Researcher: The target is McrC, the 5-methylcytosine restriction system specificity protein from Lactobacillales.

Target sequence: MQRTVYPDFYSKDKRVVLDAKYKMLDNSEKGINREDRYQIISYLHVLAAERAGLAYPSKWKSDYVHAGKLDGFGGSLFKLPLMIPQNVESYDEFVTVIQESEMSFTSSLIEIF

Starting minibinder: QSKAEQLLDKAIDKLIKISKDDDDDDDEVEKLLKELQAILAKELSEDKDYEEVAKKYLKKAFKKKNYDVLFAVTLSKILVKLAKQ

Predicted starting complex, target first:
Amino acid sequence: MQRTVYPDFYSKDKRVVLDAKYKMLDNSEKGINREDRYQIISYLHVLAAERAGLAYPSKWKSDYVHAGKLDGFGGSLFKLPLMIPQNVESYDEFVTVIQESEMSFTSSLIEIF
Amino acid sequence: QSKAEQLLDKAIDKLIKISKDDDDDDDEVEKLLKELQAILAKELSEDKDYEEVAKKYLKKAFKKKNYDVLFAVTLSKILVKLAKQ
């Protein structure tokens, strides 16, 4: 196991961690693989946090998902999509759409934190 | 050229190269994107006009249609905004 990777965001006051995954997590059939789950459990244990979010790029506007409790360790796991517009033709249009996506993602973080 | 700009260019080039050369080092790509996130967050946190700085990086990534880099830049911006509140 590599210990060179740390969470991207940690709040001691809120007891939450956030980590980015560079893969689509929209497929509910697969969930979160065992390696990613172990890494998250390690973060929660070492940092004494109680909630973890996995931020990932998404092609669609979608809400965060409570991905369940972490068996035997406690804590809650969430999947947080950040929609990255795919079908915009200009940068100005991209900026408008991404700002809406940022607001939605931030609202999700506020609900979880 | 800033350090974040250099790393962004490197990430874009690496991702294009992977699609061409069948490079199996996926860990190297993720490590590069994570490093880019950290450097972007540091640069943005040090600038009072961080949203304008972030737009610069978004524009460069958008021209190349590199969606992993667009995600990395956008997430870094969001995290810096949260840290400043």

Modeller: All structures and mutation effects here are computed predictions, not measurements.

Researcher: Binder Gln37 hydrogen-bonds to target Asp8 and Tyr22, while Thr74 and Ile78 meet target Leu82 and Glu102. Evaluate Gln37Trp, Thr74Gly and Ile78Tyr: better binder, worse binder, or equivalent?

Modeller: A far worse binder is predicted, with no reliable binding arrangement. Glycine may loosen helix 4 and the rings may crowd the interface. The starting design remains the current lead.

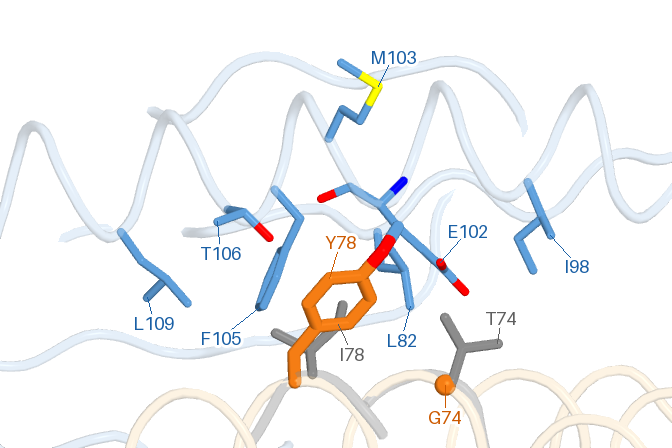
Ile78Tyr and Thr74Gly near target Leu82, Glu102 and Phe105, with old side chains gray, new ones orange and target residues blue. Only one of the repeated predictions is pictured each time, with dashes for its possible hydrogen bonds; the text follows the consensus of the predictions, so the two can differ.

Researcher: Binder Asp68 touches target Tyr22, Leu79 touches target Phe9, and Phe71 sits among target Tyr22, Tyr56, Pro57 and Ile84. Would Asp68Asn, Phe71Tyr and Leu79Lys help or hurt?

Modeller: Neither, really, in the prediction. Tyr71 and Lys79 hydrogen-bond to the target backbone, perhaps offsetting binder Gln37's lost bond to Asp8. None is kept.

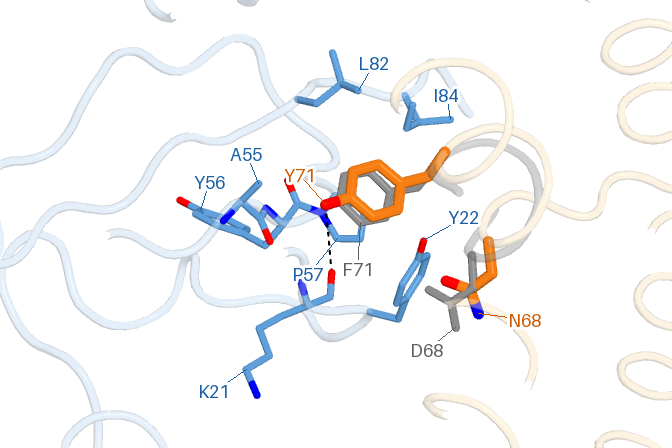
Phe71Tyr and Asp68Asn near target Lys21, Tyr22 and Tyr56.

Researcher: Binder Leu75 contacts target Ala20, Ala55 and Phe105, while Gln37 and Phe71 share target Tyr22. What happens with Gln37Leu, Phe71Trp and Leu75Tyr?

Modeller: Predicted binding gets weaker. Both new rings find hydrogen bonds, but these may not compensate for the ones leucine cannot make at binder position 37.

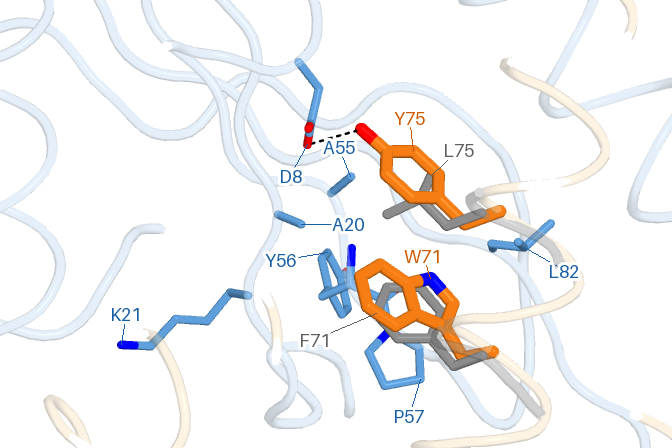
Phe71Trp and Leu75Tyr near target Asp8, Ala20 and Tyr56.

Researcher: Binder Leu58 touches target Tyr91, Leu70 meets target Ile84 and Phe94, and Lys77 pairs with target Glu102. How do Leu58Met, Leu70Lys and Lys77Ile alter recognition?

Modeller: Modelled recognition worsens. Met58 shifts to Phe94 and Lys70 keeps leucine's partners, but Ile77 loses the salt bridge, a plausible cost.

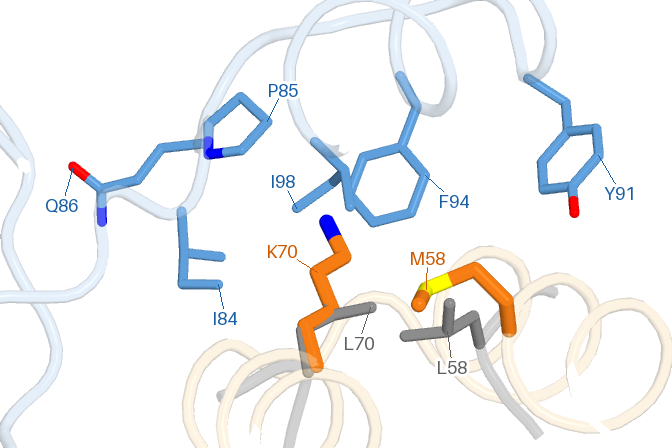
Leu70Lys and Leu58Met near target Ile84, Tyr91 and Phe94.

Researcher: Binder Lys59 rests against target Tyr91, Leu70 against Phe94, and Lys77 against Glu102. Evaluate Lys59Arg, Leu70Phe and Lys77Arg: better, worse, or equivalent?

Modeller: A worse binder, as computed. All three keep their partners, so the contacts don't explain the decline.

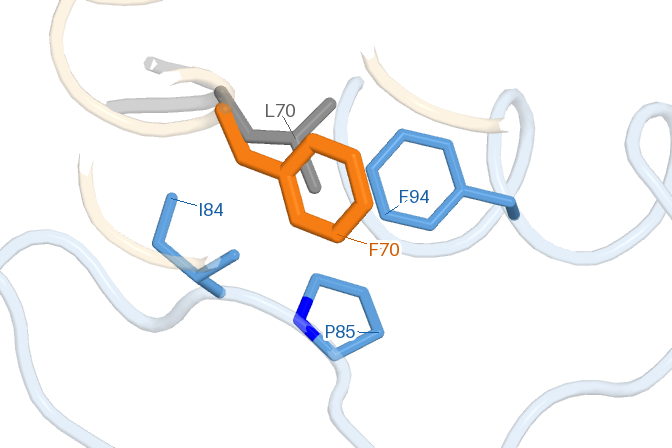
Leu70Phe near target Ile84, Pro85 and Phe94.

Researcher: Binder Glu30 grazes target Tyr22, Ala72 lies against it, and Thr74 meets target Leu82, Ile98 and Glu102. Would Glu30Ile, Ala72Leu and Thr74Arg help or hurt?

Modeller: They are expected to hurt. Arg74 gains a salt bridge to Glu102, but both it and binder Ile78 lose target Leu82, suggesting that arginine fits poorly here.

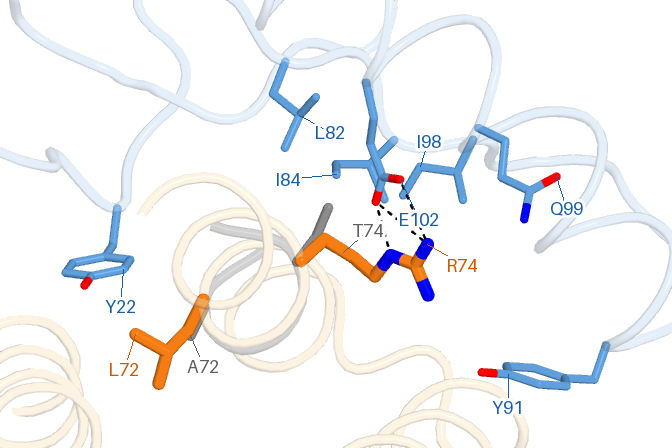
Thr74Arg and Ala72Leu near target Tyr22, Ile98 and Glu102.

Researcher: Binder Phe62 nestles among target Val88, Ser90, Tyr91 and Phe94, Lys65 brushes Val88, and Phe71 fills the pocket by target Pro57. What happens with Phe62Met, Lys65Glu and Phe71Ile?

Modeller: Predicted binding gets much weaker, and the binder's placement becomes uncertain. Removing both rings probably sacrifices too much packing.

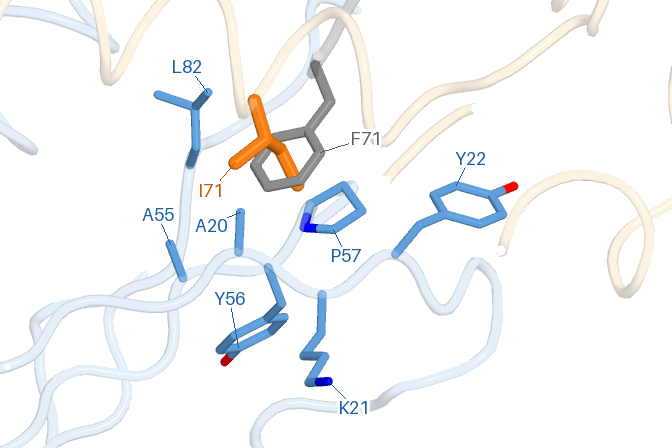
Phe71Ile near target Tyr22, Tyr56 and Pro57.

Researcher: Binder Leu33 and Phe71 touch target Tyr22, and Leu58 touches target Tyr91. How do Leu33Trp, Leu58Lys and Phe71Tyr alter recognition?

Modeller: Predicted recognition is essentially unchanged, so the current lead stays. Trp33 loses contact, perhaps balanced by Lys58 pairing with target Glu102 and Tyr71 bonding to the target backbone.

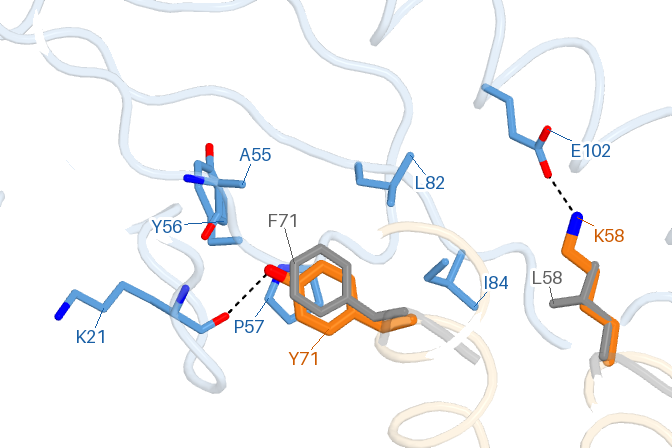
Phe71Tyr and Leu58Lys near target Lys21, Ala55 and Glu102.

Researcher: Binder Leu75, Lys77 and Leu79 contact target Phe105, Glu102 and Phe9, respectively. Evaluate Leu75Ile, Lys77Arg and Leu79Thr.

Modeller: About equivalent in the prediction, and not carried forward. Those contacts all survive, including the salt bridge, which may explain the tolerance.

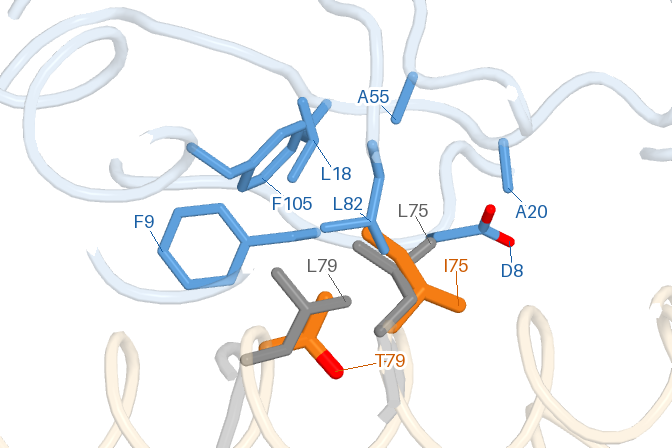
Leu75Ile and Leu79Thr near target Phe9, Ala20 and Phe105.

Researcher: Binder Leu70 and Phe71 share target Ile84, and Leu75 meets target Phe105. Would Leu70Tyr, Phe71Asp and Leu75Phe help or hurt?

Modeller: They hurt predicted binding badly, leaving no dependable docking. Burying aspartate's charge in a largely nonpolar pocket is probably costly, and the added rings could contribute.

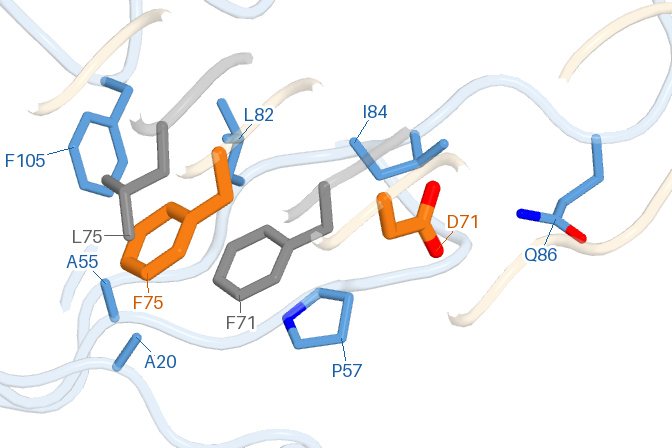
Phe71Asp and Leu75Phe, overlaid on the current lead's pose, near target Pro57, Ile84 and Phe105.

Researcher: Binder Lys34 forms salt bridges with target Asp8 and Asp19, while Phe62 and Leu70 share target Phe94. What happens with Lys34Glu, Phe62Leu and Leu70Tyr?

Modeller: Computed binding gets far weaker. Glu34 loses both bridges and Leu62 loses target Val88 and Phe94, while Tyr70 keeps its partners. Charge reversal and reduced packing probably combine.

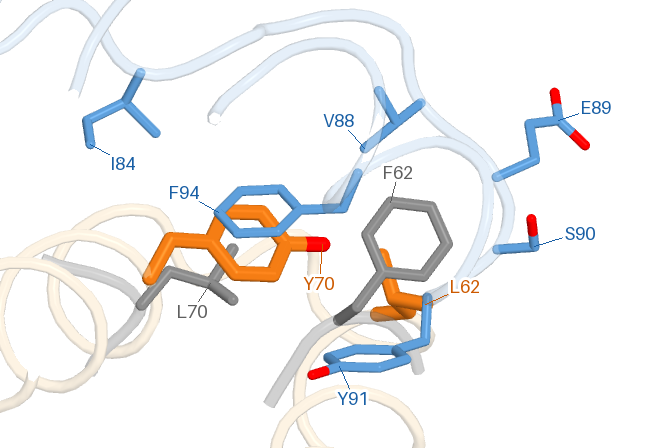
Phe62Leu and Leu70Tyr near target Val88, Tyr91 and Phe94.

Researcher: Binder Leu33 touches target Tyr22, Lys59 touches target Tyr91, and Ile78 meets target Leu82, Glu102 and Phe105. How do Leu33Ile, Lys59Leu and Ile78Leu alter recognition?

Modeller: Predicted recognition worsens. Both new leucines retain those contacts, but binder Ile33 and Gln37 no longer press against Tyr22, a possible cause.

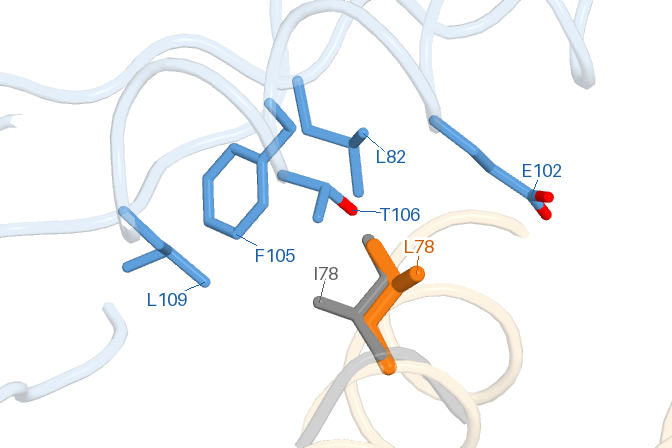
Ile78Leu near target Leu82, Glu102 and Phe105.

Researcher: Binder Lys34 and Lys77 pair with target acids, and Lys55's backbone bonds to target Tyr91. Evaluate Lys34Gln, Lys55Gly and Lys77Asp.

Modeller: A worse binder is predicted. Gly55 keeps the backbone bond, but Gln34 loses its salt bridges and Asp77 sits near target Glu102, where like charges probably repel.

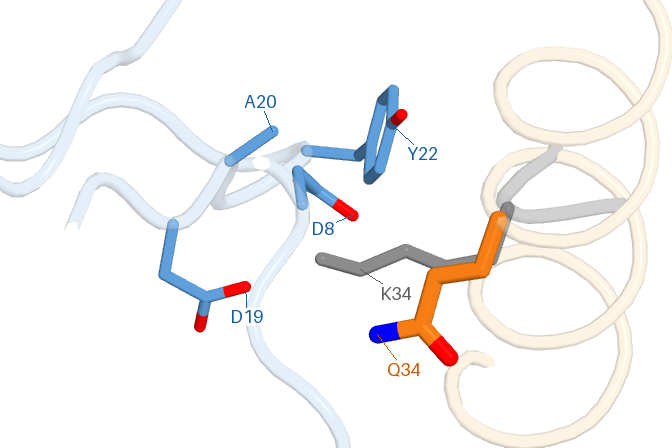
Lys34Gln near target Asp8, Asp19 and Tyr22.

Researcher: Binder Leu58 touches target Tyr91, Phe71 occupies its pocket, and the binder's own Leu82 skims target Leu109. Would Leu58Phe, Phe71Leu and Leu82Gly help or hurt?

Modeller: They hurt greatly in the prediction, and no trustworthy complex emerges. Leucine may fit the pocket poorly and glycine may fray the helix, though neither is tested alone.

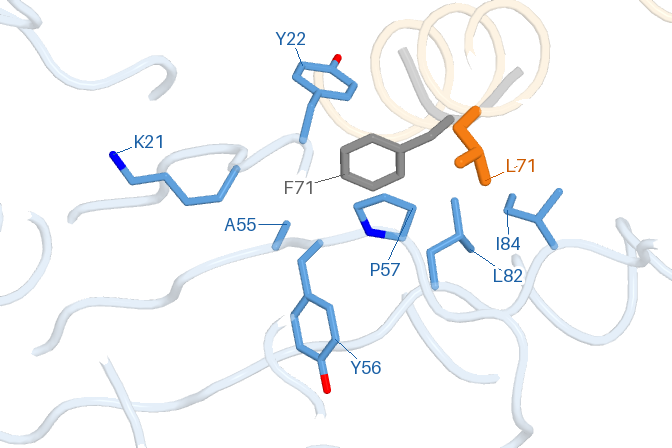
Phe71Leu near target Tyr22, Pro57 and Ile84.

Researcher: Binder Phe62 meets target Phe94, Phe71 meets target Pro57, and Leu79 meets target Phe9. What happens with Phe62Tyr, Phe71Gln and Leu79Ile?

Modeller: Nothing really; predicted binding is roughly unchanged, as those contacts persist. Gln71 also hydrogen-bonds to target Lys21's backbone, perhaps compensating for the missing ring. The current lead is still the starting design.

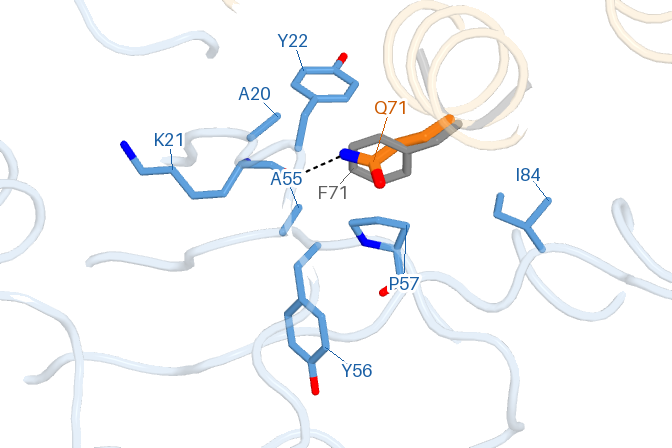
Phe71Gln near target Lys21, Tyr22 and Pro57.

Researcher: Binder Asp26 has no lasting partner, Leu70 touches target Ile84 and Phe94, and Ile78 meets target Leu82, Glu102 and Phe105. How do Asp26Glu, Leu70Glu and Ile78Leu alter recognition?

Modeller: Predicted recognition improves, and all three enter the current lead. Glu26 stays unengaged, Glu70 keeps leucine's partners, and Leu78 touches Glu102 and Phe105. Binder Leu58 gains target Phe94, while binder Tyr67 gains target Pro57 and switches its hydrogen bond from the backbone of target Gln86 to that of Ser58. This resettling may help, but no single mutation can take credit.

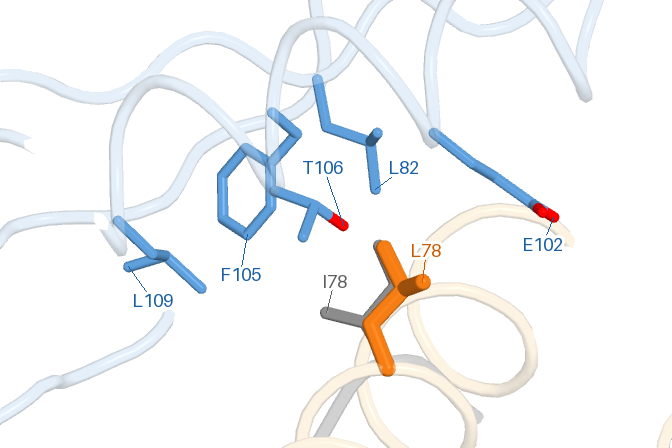
Ile78Leu beside target Glu102, Phe105 and Leu109.

Researcher: Binder Leu58 now touches target Phe94, Tyr67 bonds to target Ser58, and Leu75 meets target Ala55 and Phe105. Evaluate Leu58Phe, Tyr67Trp and Leu75Met.

Modeller: A far worse binder than the current lead is predicted, with no convincing placement. Losing tyrosine's hydroxyl and adding bulk may disrupt the fit.

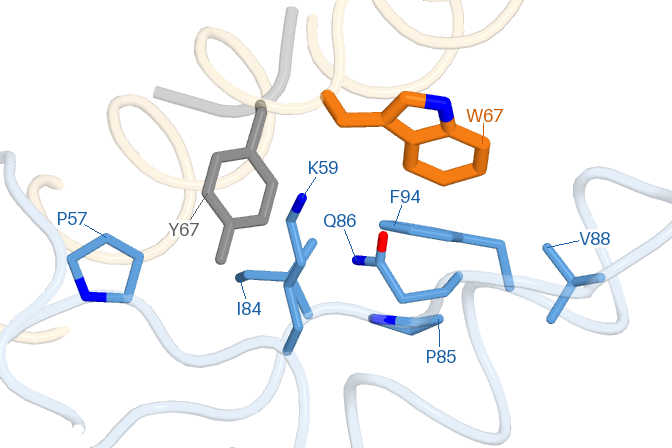
Tyr67Trp near target Pro57, Ile84 and Gln86.

Researcher: Binder Ala41 lacks a regular contact, Ala72 touches target Tyr22, and binder Leu82 now touches target Phe9. Would Ala41Leu, Ala72Gly and Leu82Phe help or hurt?

Modeller: They help predicted binding and are kept. Leu41 covers Phe9, while Phe82 reaches target Lys14, Val16, Leu109 and Ile110. This broader, mostly hydrophobic packing probably outweighs Gly72's fading contact and binder Lys34's lost bridge to target Asp19.

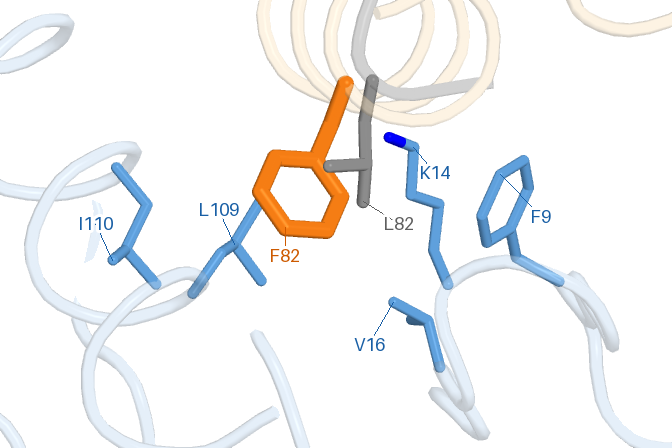
Leu82Phe near target Lys14, Val16, Leu109 and Ile110.

Researcher: Which design is best overall?

Modeller: The predictions favor the one carrying Asp26Glu, Ala41Leu, Leu70Glu, Ala72Gly, Ile78Leu and Leu82Phe: QSKAEQLLDKAIDKLIKISKDDDDDEDEVEKLLKELQAILLKELSEDKDYEEVAKKYLKKAFKKKNYDVEFGVTLSKLLVKFAKQ

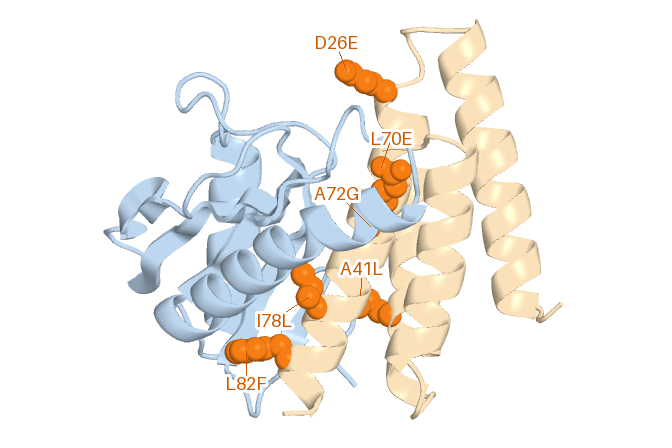
The final complex, with the target pale blue, the binder pale orange and side chains changed from the start as orange spheres.

Researcher: What does this target want from a binder?

Modeller: The predictions favor a largely nonpolar face on helix 4, with binder Phe71 in the pocket and Thr74, Leu75 and Leu78 around target Leu82 and Phe105. Binder Leu41 and Phe82 extend that surface, while aromatic Phe62 and Tyr67 cover the target's stretch from Ile84 to Phe94. They also favor positive charges at binder positions 34 and 77, facing target Asp8 and Glu102, and a hydrogen-bonding glutamine at 37. Position 71 appears to tolerate tyrosine or glutamine, which can bond to the target backbone.

Because mutations come in groups, the cautions are inferences. The predictions disfavor aliphatic or acidic residues at binder position 71, acids at 34 or 77, aromatic rings at 70, and glycine or arginine at 74.